# An antibody Fv against a Sarcocystidae double-stranded DNA-binding domain-containing protein

Target sequence: MQPEEFAAAARGGFGGDAEKAKAAEAQEAMRQQMEEQRRIMLRAVLTPEAQERLHRIQLVKADKAREVETLILQSAQRGRIADKVDEATLIELLQQTSAATAAKNQPKVTVRLGL

Starting Fv: VH: EVQLQQSGPELVKPGASVKMSCKASGYTFTSSFIHWVKQKPGQGLEWIGYINPKNGDTKYNEKFKGKATLTSDKSSSTAYMELSSLTSEDSAVYYCARLPLFDYWGQGTLVTVSA VL: DIVMTQSPATLSVTPGDRVSLSCRASQSVGNVLHWYRQKSHESPRLLIKYADLLESGIPSRFSGSGSGSDFTLSINSVEPEDVGVYYCQNDWNDPVTFGSGTKLEIK

Predicted structure:
């Protein structure tokens, strides 16, 4: 242990700042690794055209893109993907998920207007 | 537009076999499994099995092994189910479906087994 | 095989009622649980996929919840067109299994 490192640990011991910084770095590294593995898995199950379409959607509607990615990966993990997902199939899936976000945001007490 | 169009109703005698079809259109046939589901009149749904149209691999519910045979033809985008050694217990509506990453069901094929 | 148990078997309601349909799996299916409605003389129609994701074109009065082995389909204000039989489906493993159904009818 270097003197500066030892002295810094002694001064920073009041909140465990050095320990929190190392933990935060480890969490970020793990997150980056998980995201890289996610990208590798997506490349394996999507055609190049579908990958490009999904990337463009992620730039504009990240939550929708993420939801669709998760559905595809879950299906692949369970062995339910028959062939790589092409662009037409991806578009179909994106259309099928558009209403799901609205439903999750629906208030618990629904106004019955229009009855 | 995605469609699963099933062959017409069948009236058959006990002990015979029947082969029904499920023609897919509006999507890449090899991208999704085709599932088959039985429903006796006034009763619930029973899963028969699926076929992977890309490579012809099948999975069967143990109850239907020896009863049902699933095949497909990539060139016509058509899945088939053959039921053998028919009895009155085989009288039902039979559905083909893309499940549930992509929910499309055929209209059903009614099979009536009658002496 | 994973047994899917639905309750109640029949549910008689008045239009505007809020209802909940139960589906229980004999072992965990994670979130890979789907809900269908079948109207008389029609093919089943997907309502909810992966426990809580509403299918495109399904009215927002439908919602799903739960994970593991205990799942609920909710309709926050039943309409007459909601009459039919509701099935849950395990798609976690093979064989795919369906519940016995809950028949929803209007009083």
């Amino acid at each position: 242990m270097q003197p500066e490192e030892f002295a810094a640990a002694a001064r920073g011991g009041f909140g465990g700042d050095a320990e929190k910084a190392k933990a935060a770095e480890a969490q970020e590294a793990m997150r980056q690794q998980m995201e890289e593995q996610r990208r590798i898995m997506l490349r394996a199950v999507l055609t190049p055209e579908a990958q490009e379409r999904l990337h463009r959607i992620q730039l504009v509607k990240a939550d929708k893109a993420r939801e669709v990615e998760t559905l595809i990966l879950q299906s692949a993990q369970r062995g339910r993907i028959a062939d790589k997902v092409d662009e037409a199939t991806l578009i179909e899936l994106l259309q099928q998920t558009s209403a799901a976000t609205a439903a999750k945001n629906q208030p618990k007490v629904t106004v019955r207007l229009g009855l | 537009e995605v469609q699963l169009q099933q062959s017409g109703p069948e009236l058959v005698k006990p002990g015979a076999s029947v082969k029904m079809s499920c023609k897919a259109s509006g999507y890449t046939f090899t991208s999704s499994f085709i599932h088959w589901v039985k429903q006796k009149p006034g009763q619930g749904l029973e899963w028969i099995g699926y076929i992977n149209p890309k490579n012809g691999d099948t999975k069967y519910n143990e109850k239907f092994k020896g009863k049902a045979t699933l095949t497909s033809d990539k060139s016509s985008s058509t899945a088939y189910m053959e039921l053998s050694s028919l009895t009155s217990e085989d009288s039902a509506v039979y559905y083909c479906a893309r499940l549930p990453l992509f929910d499309y069901w055929g209209q059903g094929t009614l099979v009536t087994v009658s002496a | 095989d994973i047994v899917m148990t639905q309750s109640p078997a029949t549910l008689s309601v008045t239009p505007g009622d809020r209802v909940s349909l139960s589906c229980r799996a004999s072992q965990s299916v994670g979130n890979v649980l789907h809900w269908y409605r079948q109207k008389s003389h029609e093919s089943p129609r997907l309502l909810i996929k992966y426990a809580d994701l509403l299918e495109s074109g399904i009215p927002s009065r439908f919602s799903g919840s739960g994970s593991g082995s205990d799942f609920t389909l909710s309709i926050n204000s039943v309409e007459p067109e909601d009459v039919g039989v509701y099935y849950c489906q395990n798609d976690w493993n093979d064989p795919v299994t369906f519940g016995s159904g809950t028949k929803l009818e209007i009083k």

The site comprises a helical stretch of the target from L71 to R78, a loop from G79 to V85, and a helical stretch from T89 to A100. Binder residues carry H: or L: for the heavy or light chain and are numbered sequentially along each chain, not by an antibody scheme. Target residues have no prefix.

At the start, H:L101 and H:F102 cover a hydrophobic patch around L71 and L93, and H:F33 lies against the loop. Salt bridges join H:R98 to E92, H:K54 to D83, L:D91 to R78 and R80, and L:D94 to R80.

Every structure and every shift in binding described here is computed, not measured. Each design is built on the best one so far, the incumbent, and compared with it.

## CDR-H3 and the two helices

H:D103S is predicted to be beneficial, and this design becomes the incumbent. Neither aspartate nor serine holds a steady contact with the target, so the effect is probably indirect. Removing the charge may let CDR-H3 settle differently: H:P100 now meets R80, H:L101 reaches I81 and H:F102 reaches Q96. Meanwhile, L:S56 gives up its hydrogen bonds to the backbone of Q95 and Q96.

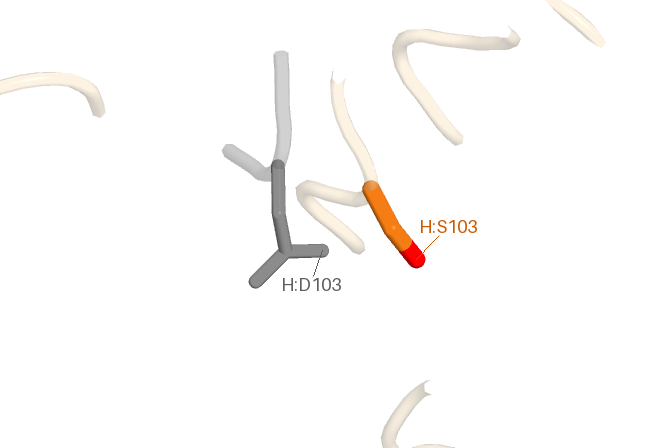
H:D103S, with no target residue near enough to draw; in the close-ups the old side chain is gray, the new one orange and target residues blue. Here and below, any dashes link polar atoms that lie close in one sampled model; the discussion ignores those that don't recur across predictions.

H:P100I gives a poorer predicted binder and is dropped. Proline rests against R80, whereas isoleucine only grazes R80 and S75. Although H:F33 gains contact with G79 and H:H35 with R80, the salt bridge from H:R98 to E92 disappears. Proline's ring restricts the backbone, which may hold this loop in a useful shape.

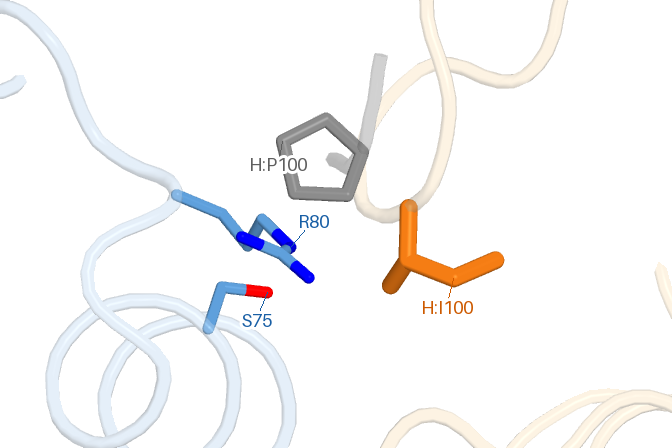
H:P100I with target residues S75 and R80.

## CDR-H1, CDR-L3 and the central loop

With H:S32Y, the Fv is less likely to bind, by the model, so serine stays. Serine lightly touches A82, and the much larger tyrosine brushes R80, I81, A82 and T89 without settling on any. The pose shifts, and H:S31 gains backbone hydrogen bonds to A82 and D83. However, H:N52 leaves A82, H:P100 leaves R80, and H:R98 loses E92. The ring seems to fit only by displacing the binder.

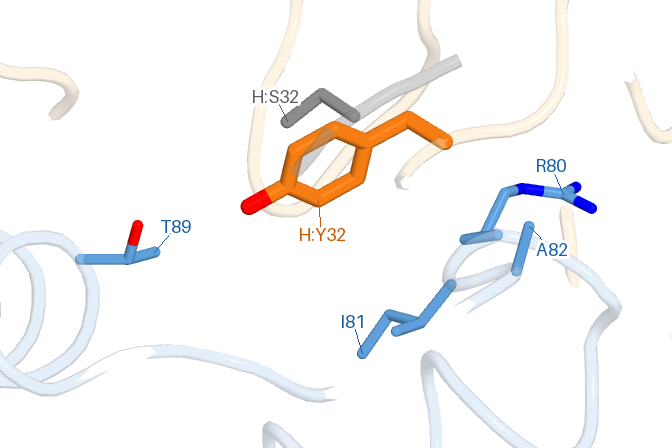
H:S32Y with R80, I81, A82 and T89.

Together, H:F33L and L:V96I are computed to be favorable, and both pass into the new incumbent. H:L33 lies against R80 and A82 just as phenylalanine does, and L:I96, like valine, is only lightly in touch with R80. The gain is a hydrogen bond from H:N52 to the backbone of A82. A smaller side chain at H:33 might let the loop approach more closely, but neither change is tested alone, so the credit cannot be divided.

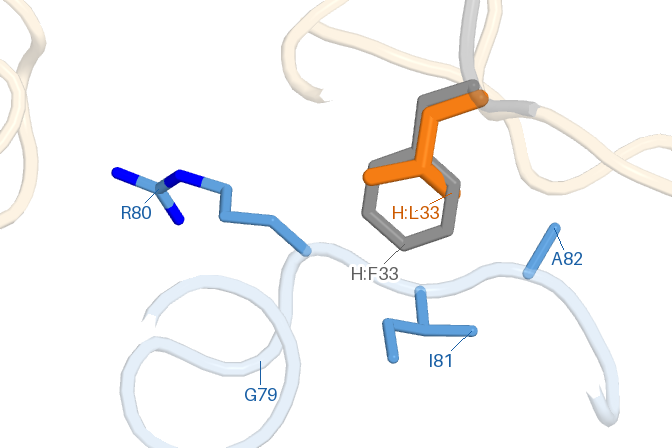
H:F33L with G79, R80, I81 and A82.

Combining H:S32Y with L:E55Q is predicted to be deleterious, and neither is kept. Tyrosine now sits against T89 and hydrogen-bonds to it. L:Q55 bonds to Q96, which glutamate only skims, while L:K49 and L:Y50 add bonds to Q96 and R78. Yet the pose shifts again, breaking the H:R98 salt bridge and separating H:P100 from R80 and L:S56 from Q96. The first two losses also occur with tyrosine alone, making it the likelier cause. New hydrogen bonds need not repay a disturbed pose.

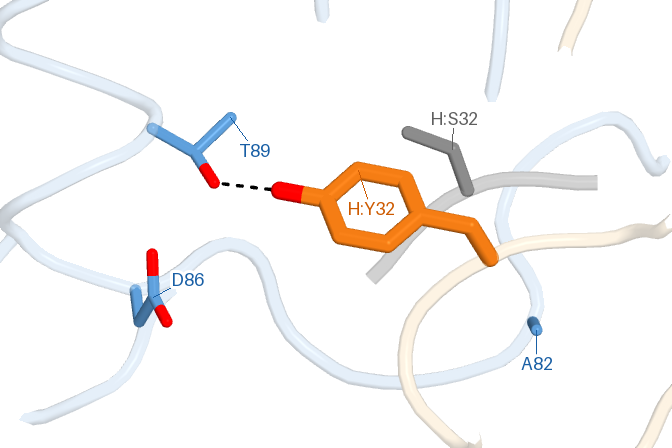
H:S32Y with A82, D86 and T89.

L:D94N makes a better predicted binder and takes over as the incumbent. The salt bridge to R80 becomes a neutral hydrogen bond, and the backbone of L:N93 gains a bond to R80 too. Asparagine keeps the size of aspartate without its charge. Since L:D91 already pairs with R80, a second buried acid may cost more in lost hydration than it returns.

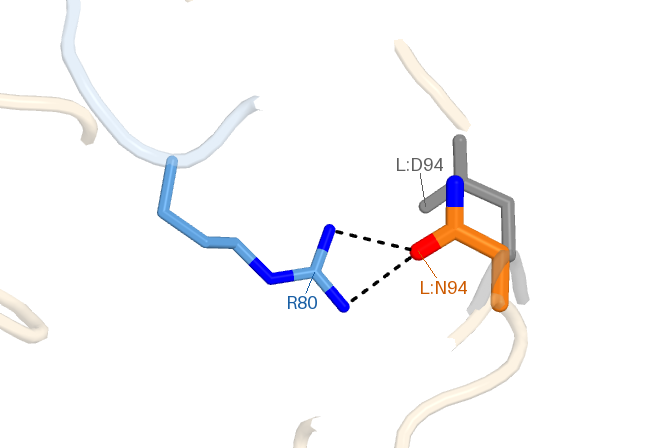
L:D94N with R80.

Next door, L:N93P is computed to be unfavorable and is set aside. The backbone hydrogen bond from L:N93 to R80 goes, and proline makes no lasting contact in its place. L:D91 picks up a backbone bond to R80, but L:W92 loses its own to R78. Proline's constraints probably distort a stretch of main chain that engages both arginines.

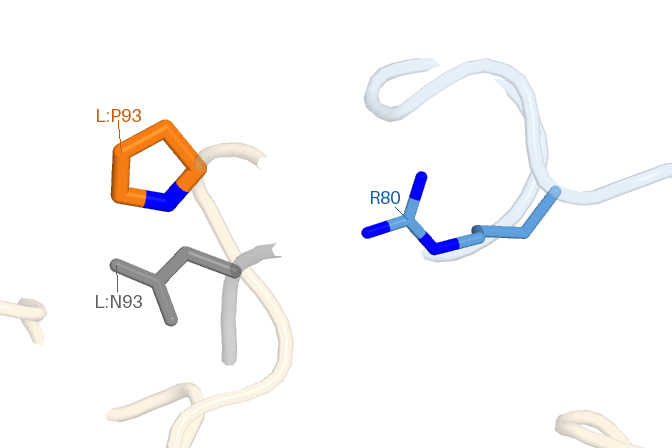
L:N93P with R80.

H:L33I is predicted to be strongly deleterious, so leucine remains. Both isomers contact R80 and A82, and the only evident loss is the L:N93 backbone bond to R80. The contacts do not explain so large an effect. Isoleucine branches closer to the backbone than leucine or phenylalanine, which may be awkward here.

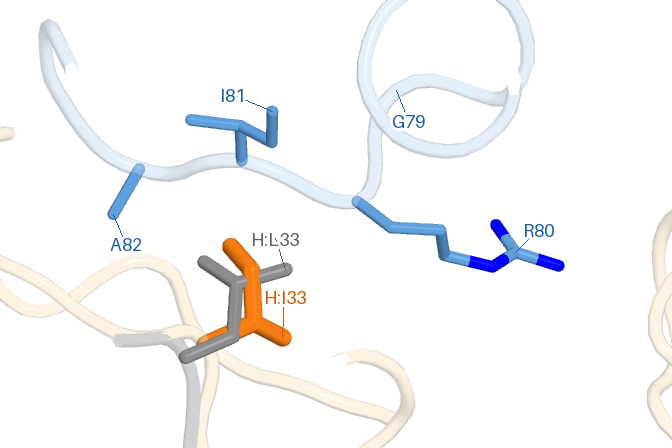
H:L33I with G79, R80, I81 and A82.

## The rim of the interface

L:N31T is predicted to be neutral, leaving the incumbent in place. Asparagine hydrogen-bonds to Q74, while threonine makes only glancing contact. That bond apparently contributes little, perhaps because water can replace it.

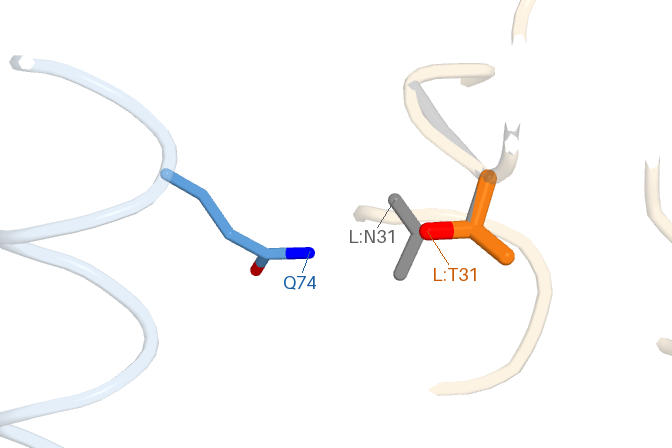
L:N31T with Q74, the old binder laid onto the new pose.

L:L54R leaves the Fv about as likely to bind, by the model, and is not adopted. Leucine just reaches A100. The longer arginine also brushes A103 and K104 but forms nothing firm, suggesting that this position is peripheral.

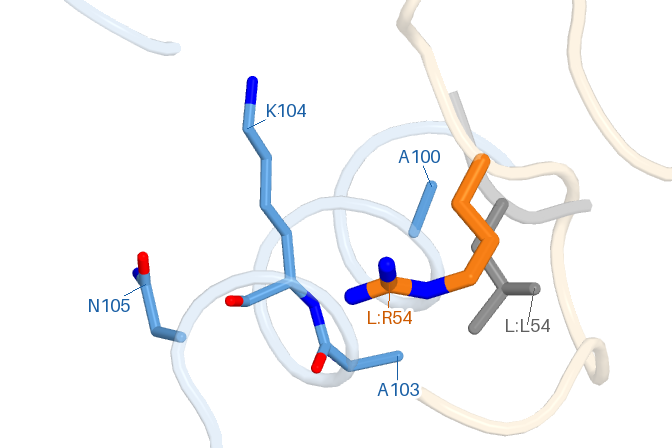
L:L54R with A100, A103, K104 and N105.

H:S31L yields a much poorer predicted binder and is discarded. Serine sits lightly beside A82 and T89, whereas leucine presses against D83, a charged partner ill suited to a hydrophobic side chain. Farther away, H:L101 loses I72 and L:W92 loses its backbone bond to R78. As at H:32, added bulk appears to unsettle contacts elsewhere.

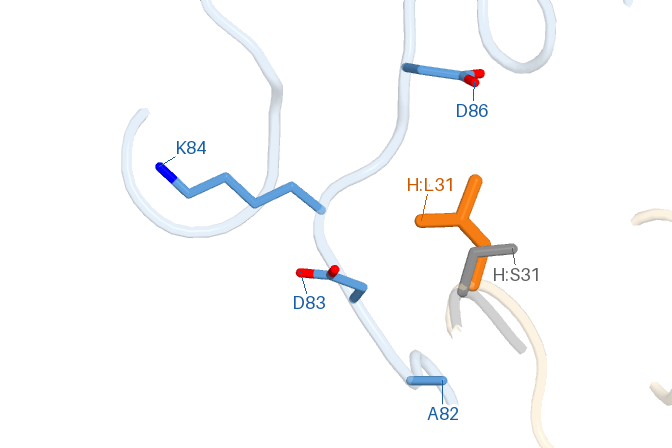
H:S31L with A82, D83, K84 and D86, the old binder laid onto the new pose.

## CDR-L3 and CDR-L2

L:D91Q is computed to be highly unfavorable, and aspartate is retained. The salt bridge to R80 gives way to a backbone hydrogen bond. Glutamine is both longer and uncharged, and the likely cost is that R80 loses its remaining acidic partner in CDR-L3. Replacing an acid with an amide thus has opposite predicted effects at L:91 and L:94.

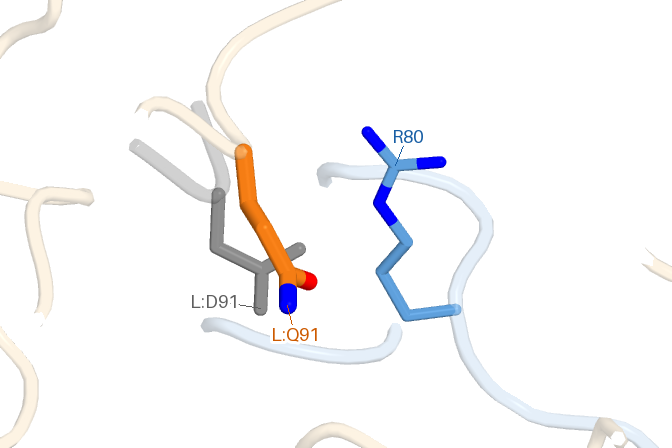
L:D91Q with R80.

L:D52Q is neither a better nor a poorer predicted binder, so the incumbent stands. No steady target contact exists before or after, consistent with a position whose charge matters little.

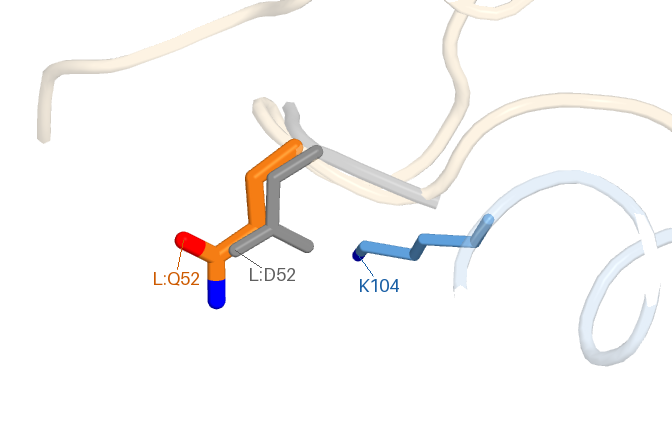
L:D52Q with K104.

The design pairing L:E55D with L:D91I is far less likely to bind, by the model, and both changes are dropped. The shorter L:D55 loses glutamate's faint contacts with Q96 and A100. L:I91 offers R80 a backbone bond instead of a salt bridge, while H:L33 gains contact with I81. The changes are not separated, but the resemblance to L:D91Q points toward the missing charge at L:91.

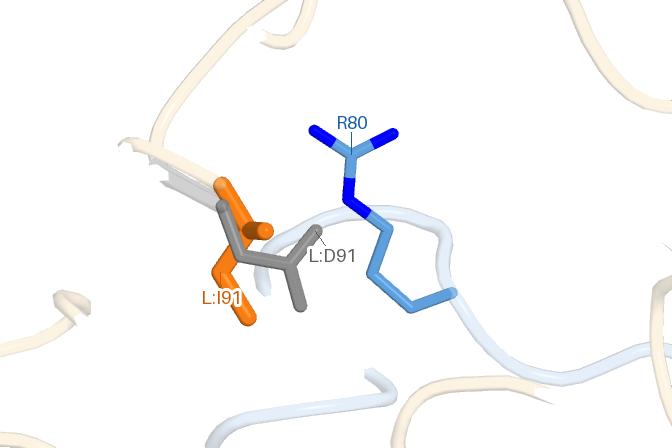
L:D91I with R80.

With L:N94K, the predicted effect is severely deleterious, and asparagine stays. Asparagine hydrogen-bonds to R80, but the lysine variant cannot be placed reliably on the target, so its contacts are unknown. A long, positive side chain beside R78 and R80 plausibly brings both repulsion and crowding.

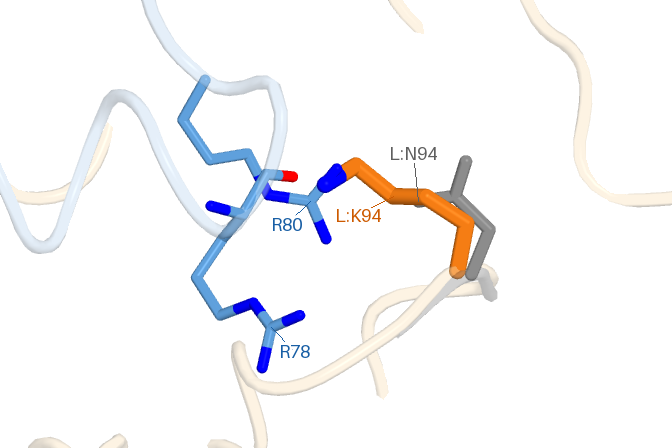
L:N94K with R78 and R80, the variant laid onto the incumbent's pose.

## What the target wants

The best design carries H:D103S, H:F33L, L:V96I and L:D94N. It is a far better predicted binder than the starting Fv, and its interface is modelled with confidence.

Final Fv: VH: EVQLQQSGPELVKPGASVKMSCKASGYTFTSSLIHWVKQKPGQGLEWIGYINPKNGDTKYNEKFKGKATLTSDKSSSTAYMELSSLTSEDSAVYYCARLPLFSYWGQGTLVTVSA VL: DIVMTQSPATLSVTPGDRVSLSCRASQSVGNVLHWYRQKSHESPRLLIKYADLLESGIPSRFSGSGSGSDFTLSINSVEPEDVGVYYCQNDWNNPITFGSGTKLEIK

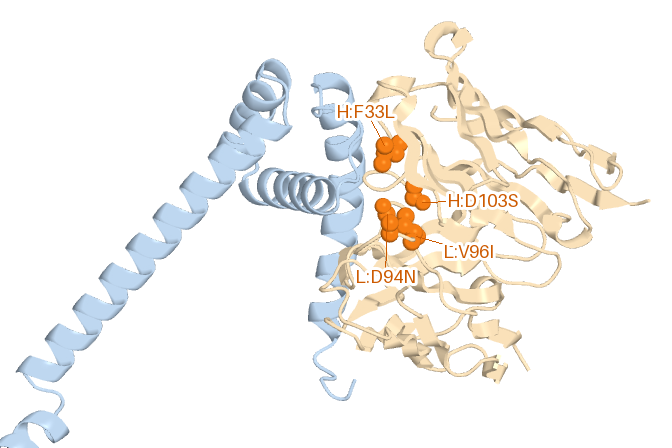
The whole final complex, with the target pale blue, the binder pale orange and side chains that differ from the start as orange spheres.

The predictions favor a close fit around R80: a negative charge at L:91, a short neutral amide at L:94, and a CDR-L3 backbone free to bond to R78 and R80. Nonpolar H:L33, H:P100 and L:I96 complete its surroundings, while H:N52 bonds to the A82 backbone and H:K54 pairs with D83.

On the helices, the modelled interface relies on hydrophobic H:L101 against L71 and I72, aromatic H:F102 against T89 and L93, and L:Y50 bonded to S75, although these positions are never varied. The predictions favor serine over aspartate at H:103, and every design that breaks the salt bridge from H:R98 to E92 fares worse.

They disfavor bulk at H:31 and H:32, isoleucine at H:33 or H:100, proline at L:93, lysine at L:94 and loss of the acid at L:91. The changes tried at L:31, L:52 and L:54 make little predicted difference.